Substitutions in a minibinder against an HPF/RaiA family protein

The target, an HPF/RaiA family ribosome-associated protein from Uliginosibacterium sp., has this sequence: MRTIIHSKDLEVDDVLREHIERRTLMSFSRLGERISRIEIFLSDLNGPRGGVDKHCKIEVHLTNLPLAVLDDLDSDVIRLVDRALARTTRLVSKRLERAQQVHRHRFSAEARFA

The starting binder, 72 residues long, has this sequence: MTIFELAQEIRRLARELPPSIRRFVERMIDRLLRIARRNRRGRRRAYRELRSLLRDLEAMIRERRRRRRRRQ

This is the structural model for those sequences.
Amino acid sequence: MRTIIHSKDLEVDDVLREHIERRTLMSFSRLGERISRIEIFLSDLNGPRGGVDKHCKIEVHLTNLPLAVLDDLDSDVIRLVDRALARTTRLVSKRLERAQQVHRHRFSAEARFA
Amino acid sequence: MTIFELAQEIRRLARELPPSIRRFVERMIDRLLRIARRNRRGRRRAYRELRSLLRDLEAMIRERRRRRRRRQ
């Protein structure tokens, strides 16, 4: 599983980068081998003004499933990243669970529940 | 606990995890230790991240042990 961090108009210093990589690993490592790549896009939409002006998009590339995408906004970059990752983990987890249920149904119609 | 002792403990815990996670952890430790050598602020921030990594690995190991007991 590889994590790629992109930034525009927002500084991602070395420690923030490590924070993001650690949180990403912990969030997605238990979801199995269906995740091939995670891309995180951070930007500052209205920098000089402040307010809710930081944007995070997370793209999760899944094996044989559609790309999972989540967008989030906040004024605090740490809070933004943490929340966006938690929401994306939930989204991906639900997709993997649904894909697994469909797969079992097709191959073992009577084994699904006794 | 020094930053080097903390790194050693993290490596010890990582031995219980899959090789891909162990390699990721080793690279992260190396990067954080380089940040720590640059200045005092970097050392404090790197130490905080290593403490968080330790707690995350402990939780991951507990969860893996819990799942094995249920499957028994």

The site is a mostly helical stretch of the target, from D13 to R30. Acidic D13, D14, E18 and E21 lie among nonpolar V15, L25 and M26, polar H19 and basic R22 and R30. The binder faces it with its second and third helices.

All structures and binding effects here are computed predictions, not laboratory measurements. Each mutant is compared with the parent sequence, the best design up to that point. Residues belong to the binder unless marked as the target's.

Q: What is the effect on binding of M to I at position 28, R to Q at 31, I to V at 35 and R to Q at 38?

A: Unfavourable: predicted binding suffers greatly. In the parent, M28 rests against target E21 and R22, and I35 against target D14 and V15. R31 forms salt bridges with target E18 and E21, and R38 with target D14. Neutral glutamine cannot keep these charge pairs, a plausible cost, but the mutant has no reliable bound structure to check.

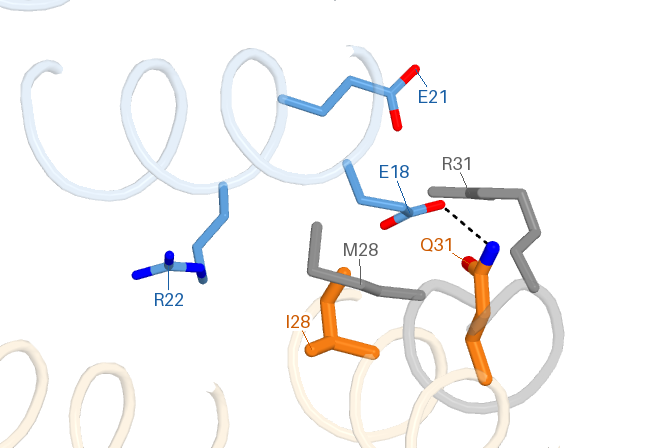
R to Q at 31 and M to I at 28 beside target E18, E21 and R22, with old side chains gray, new ones orange and target residues blue. These views use one predicted model apiece and draw its polar contacts as dashes; the text goes by what most predictions agree on, which may be fewer bonds.

Q: Do F to M at position 24, M to I at 28, I to T at 35 and L to A at 57 make the binder stickier?

A: No, it is predicted to be far less sticky, and its placement is uncertain. F24 lies against target E21 and L25 in the parent, while L57 grazes target M26. Together the substitutions trim nonpolar bulk from both contacting helices, which may loosen the fit.

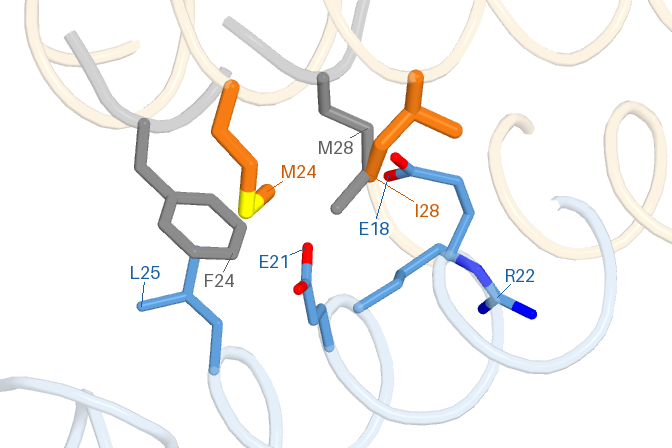
F to M at 24 and M to I at 28, with target E18, E21, R22 and L25.

Q: Would we miss a better binder by skipping P to L at position 18, I to T at 35, A to V at 46 and R to E at 51?

A: No, predicted binding declines sharply. T35 trades isoleucine's packing against target D14 and V15 for a hydrogen bond to that aspartate, and V46 just reaches target V15. Positions 18, in a loop, and 51 make no lasting target contact before or after. Lost packing or a changed fold could be responsible.

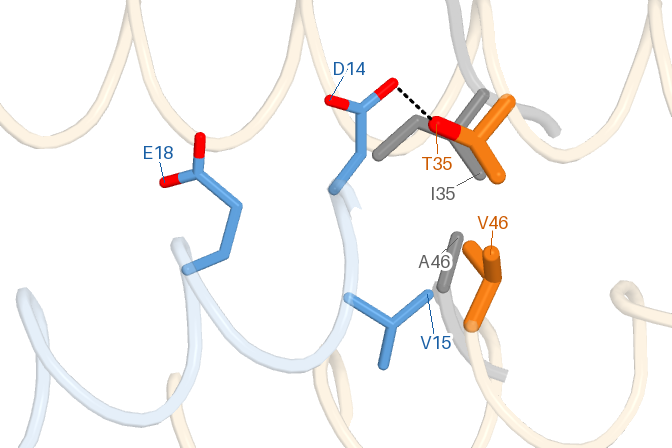
I to T at 35 and A to V at 46, with target D14, V15 and E18.

Q: Characterise the effect of M to T at position 28, L to F at 32, E to I at 49 and D to W at 56.

A: Strongly unfavourable in the prediction, with no dependable complex. In the parent, L32 sits against target E18, E49 hydrogen-bonds to target H19, and both E49 and D56 form salt bridges with target R22. Replacing both acids probably leaves that arginine without a partner, though the second-helix substitutions may also matter.

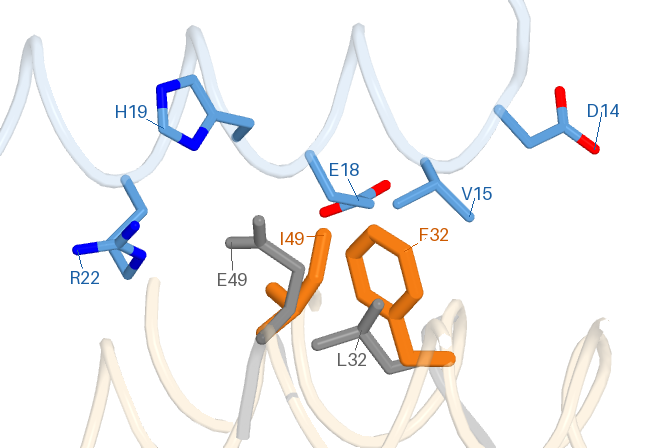
E to I at 49 and L to F at 32, overlaid on the parent's pose, with target D14, V15, E18, H19 and R22.

Q: Does S to A at position 52 make the binder stickier?

A: Yes, it is predicted to be stickier. Serine, on the third helix, only brushes target R22, whereas alanine packs against it. A methyl group suits the hydrocarbon stem of arginine, and alanine favours helices more than serine does, so either effect may help. This mutant becomes the parent sequence.

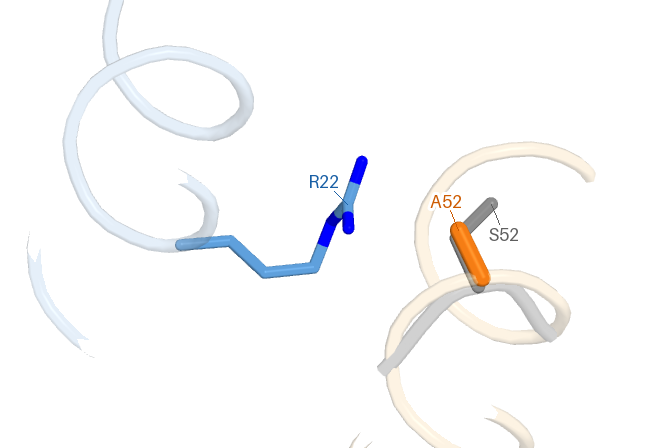
S to A at 52, with target R22.

Q: Would skipping M to H at position 28, R to K at 31, R to W at 38 and L to I at 53 mean missing a better binder?

A: No, modelled binding falls steeply, and no clear binding arrangement emerges. In this parent, M28 touches target E18, E21 and R22, and L53 supports that arginine. Histidine is more polar, isoleucine branches differently, and tryptophan cannot keep the salt bridge to target D14. Even lysine at 31 may meet target E18 differently.

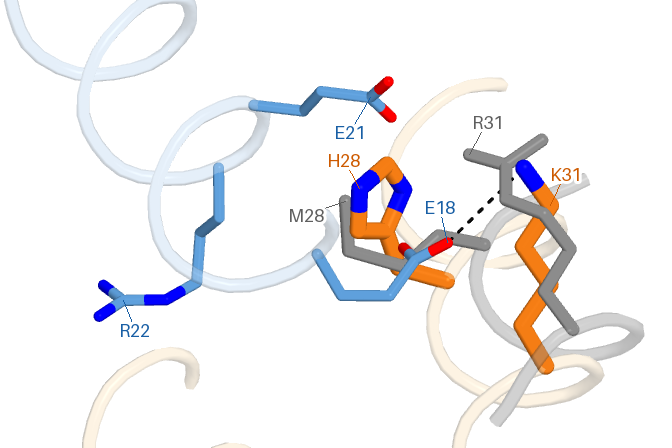
M to H at 28 and R to K at 31, with target E18, E21 and R22.

Q: How is binding affected by L to K at position 32, I to Q at 35, A to F at 52 and D to E at 56?

A: Unfavourably: the computed loss is large, and the binder's position is unresolved. Polar residues replace the nonpolar pair covering target D14, V15 and E18. Meanwhile, two neighbours of target R22 grow larger and may crowd it. The individual effects cannot be separated.

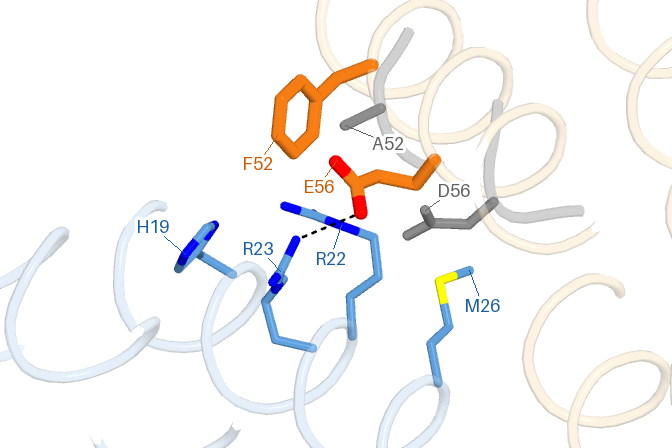
D to E at 56 and A to F at 52, with target H19, R22, R23 and M26.

Q: Is the binder stickier with F to I at position 24, R to E at 45, D to M at 56 and M to F at 60?

A: No, it is predicted to be much less sticky, and it docks differently. I24 now meets target H55, D71 and L73, E45 pairs with target K94, M56 meets target V52 and L73, and F60 meets target G51 and V52. The parent's salt bridges from R45 to target D13 and from D56 to target R22 are gone. Reversing one charge and removing another plausibly undermines the original site.

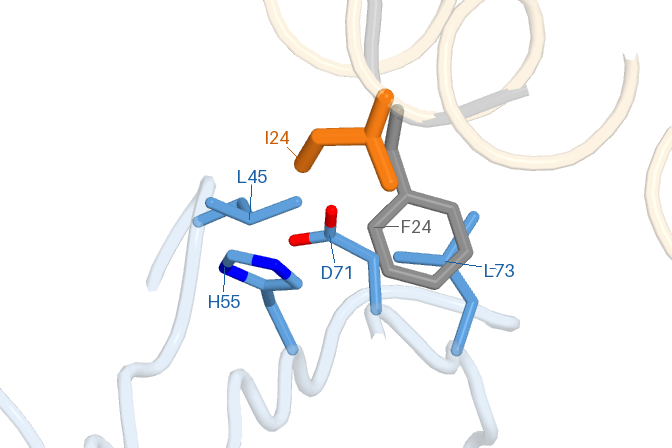
F to I at 24, with the parent binder overlaid on the mutant's pose, beside target L45, H55, D71 and L73.

Q: Would we overlook a better binder by omitting I to V at position 35, E to R at 49, L to I at 53 and M to S at 60?

A: No, expected binding drops heavily, without a trustworthy complex. Arginine at 49 would put a positive charge where glutamate pairs with target R22, and serine at 60 offers little to replace methionine's packing against target M26. Both are plausible costs, alongside the reshaping at 35 and 53.

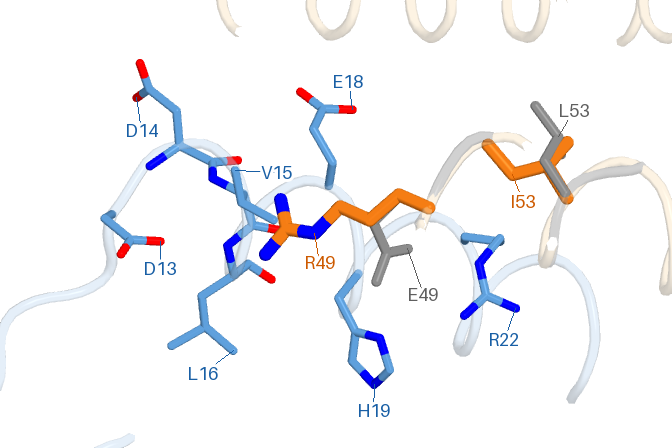
E to R at 49 and L to I at 53, overlaid on the parent's pose, with target D13 to L16, E18, H19 and R22.

Q: Characterise the effect of M to L at position 60.

A: Neutral: predicted binding is essentially unaltered. Methionine packs against target M26, while the shorter leucine only skims target M26 and R30. E63 gains contact with target R30, perhaps compensating. The parent keeps M60.

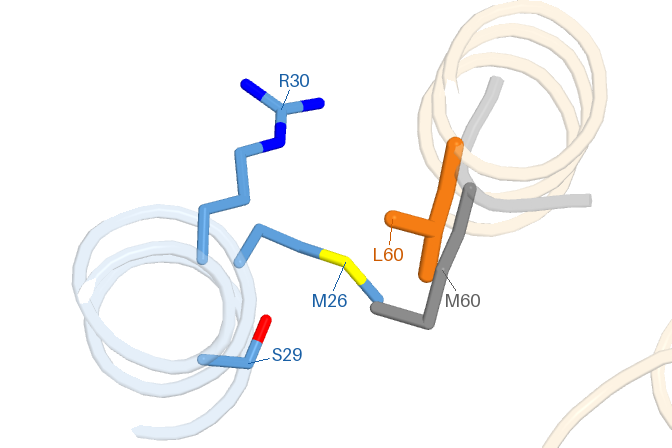
M to L at 60, with target M26, S29 and R30.

Q: Does I to N at position 21 make the binder stickier?

A: No, it is predicted to be far less sticky. Both side chains touch target L25 only lightly, and M28 loses contact with target E18. These small shifts hardly explain the drop. Polar asparagine, a poor helix former, may unsettle the beginning of the second helix.

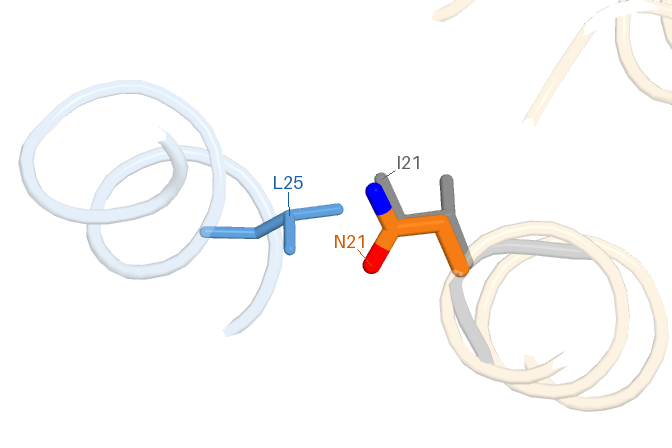
I to N at 21, with target L25.

Q: Would leaving out A to V at position 46 mean missing a better binder?

A: No, it is predicted to bind about the same. The larger valine gains a glancing contact with target V15, while M28 slips off target E18 and A52 off target R22. This substitution alone therefore does not reproduce the loss in the earlier mutant containing it. A46 stays.

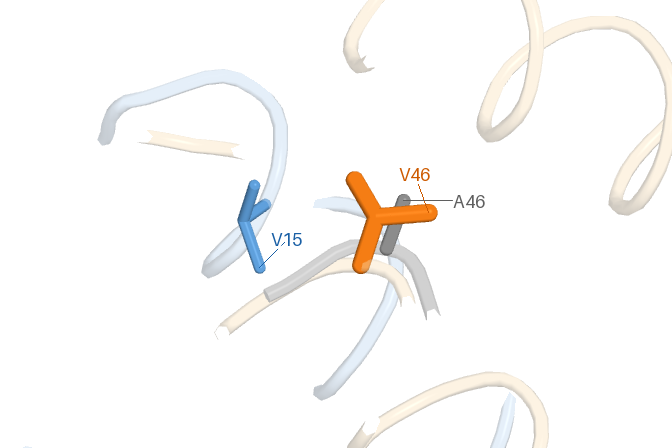
A to V at 46, with target V15.

Q: What effect does L to K at position 53 have on binding?

A: A very unfavourable one in the model, which finds no convincing placement. Leucine provides a nonpolar surface for target R22. Lysine would bring a positive charge beside that arginine and could also disturb packing between the binder's helices.

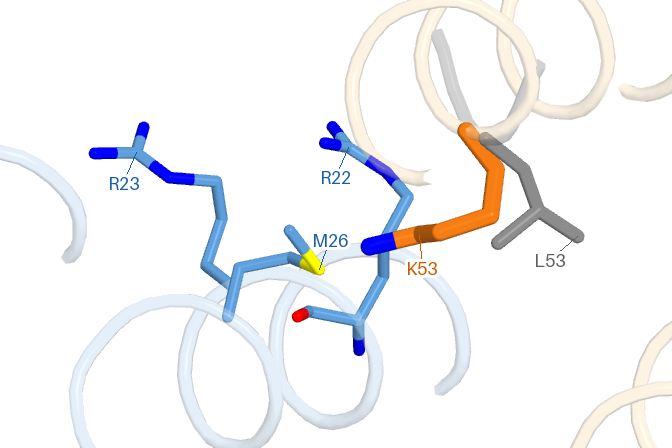
L to K at 53, overlaid on the parent's pose, with target R22, R23 and M26.

Q: Do I to V at position 10, F to Y at 24, I to V at 61 and R to L at 64 make the binder stickier?

A: No, predicted stickiness falls greatly, and the docking is uncertain. Of these positions, only 24 steadily touches the target in the parent, at target E21 and L25. Tyrosine's added hydroxyl might fit poorly, or the other substitutions might weaken the fold. The contacts do not settle it.

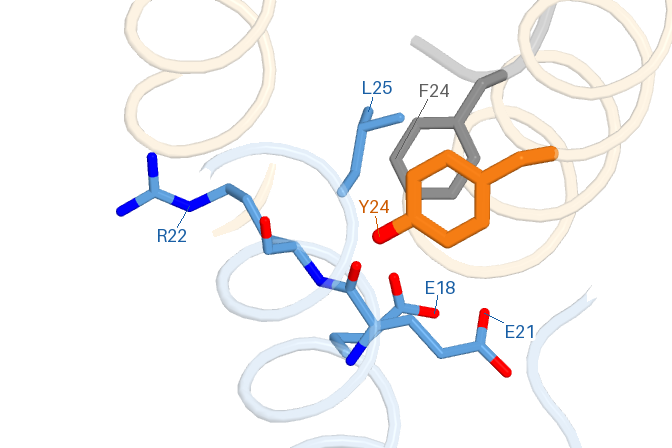
F to Y at 24, with target E18, E21, R22 and L25.

Q: Would dropping A to E at position 52 from the panel cost us a better binder?

A: No, computed binding is about the same. Glutamate packs against target R22 as alanine does, but forms no salt bridge, perhaps because E49 and D56 already serve that charge. M28 loses contact with target E18, evidently at little cost. The parent keeps A52.

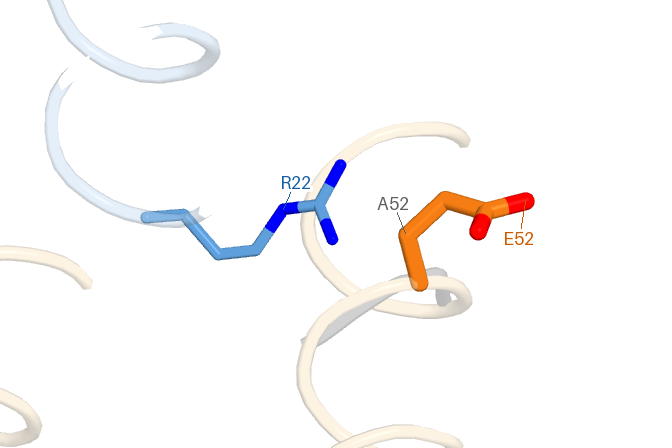
A to E at 52, with target R22.

Q: Characterise the effect of R to K at position 31, L to R at 32, E to M at 49 and D to E at 56.

A: Unfavourable: predicted binding suffers badly, with no well-defined complex. Both residues packing against target E18 from positions 31 and 32 change. Methionine cannot keep E49's salt bridge, and glutamate at 56 lengthens the remaining acidic partner of target R22. Preserving charge at two positions is not enough in this combination.

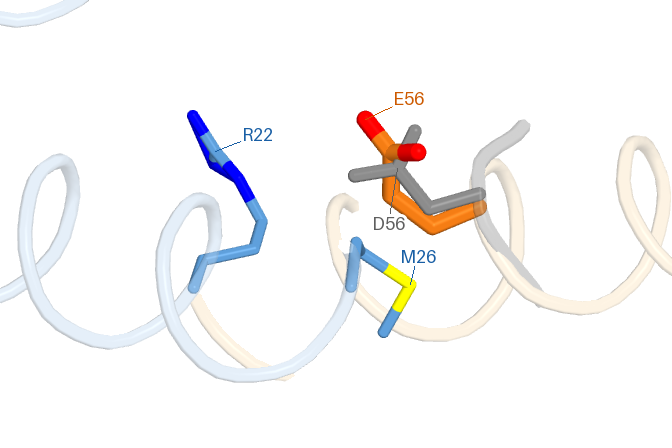
D to E at 56, with target R22 and M26.

Q: Is the binder stickier with F to Q at position 24, M to I at 28, L to V at 33 and G to L at 42?

A: Yes, it is predicted to be stickier. L42 packs against target V15, where glycine had no side chain to offer. Q24 keeps contact with target L25 but leaves target E21, and I28 keeps target E21 and R22 but leaves target E18. Position 33 remains without steady target contact. Elsewhere, I21 settles against target S29 and L57 against target M26, while I35 leaves target V15 and R38 loses its salt bridge to target D14. Added packing may outweigh these losses, but no substitution is isolated, and I28 also occurs in two much weaker mutants. All four are carried forward.

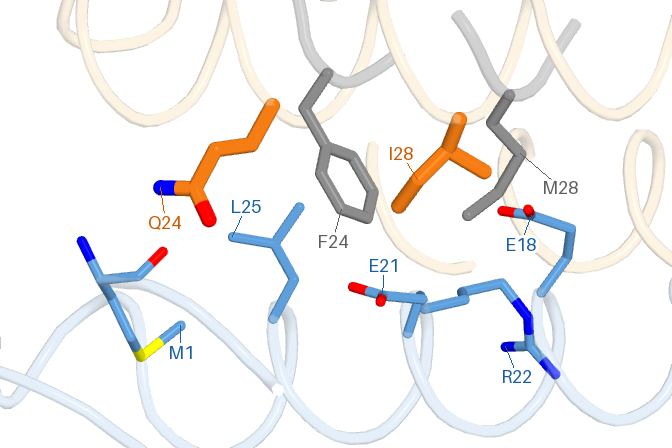
M to I at 28 and F to Q at 24, with target M1, E18, E21, R22 and L25.

The best design combines those four substitutions with S to A at position 52. It is predicted to bind far better than the start, with a confidently modelled interface.

Its sequence is: MTIFELAQEIRRLARELPPSIRRQVERIIDRLVRIARRNRRLRRRAYRELRALLRDLEAMIRERRRRRRRRQ

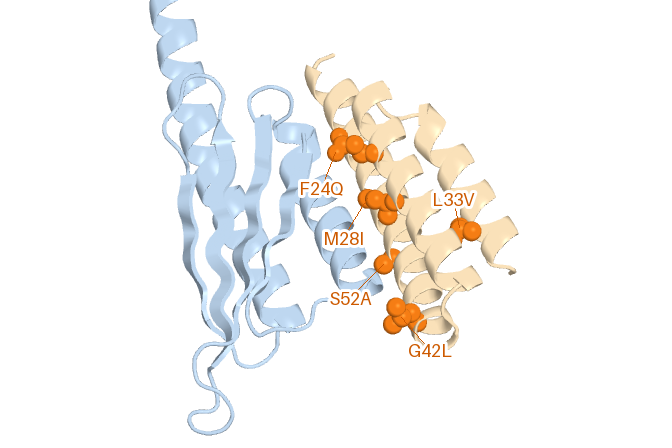
The final complex, with the target pale blue, the binder pale orange and side chains that differ from the start as orange spheres.

The predictions favour a binder that surrounds target R22, with acids at 49 and 56 for its charge and I28, A52 and L53 for packing. Glutamate also serves at 52. They favour arginines at 31 and 45 opposite target E18 and D13, whereas the salt bridge from 38 can be lost in an improved design. The preferred design places nonpolar side chains at 21, 32, 35, 42, 57 and 60, against target S29, E18, D14, V15 and M26, and its glutamine at 24 shows that covering target L25 needs no aromatic ring.

The clearest things to avoid, by prediction, are lysine at 53 and asparagine at 21, each costly alone. Removing the acids at 49 and 56, reversing the charge at 45, or making 32 and 35 polar also looks unfavourable, though that evidence comes only from combined substitutions.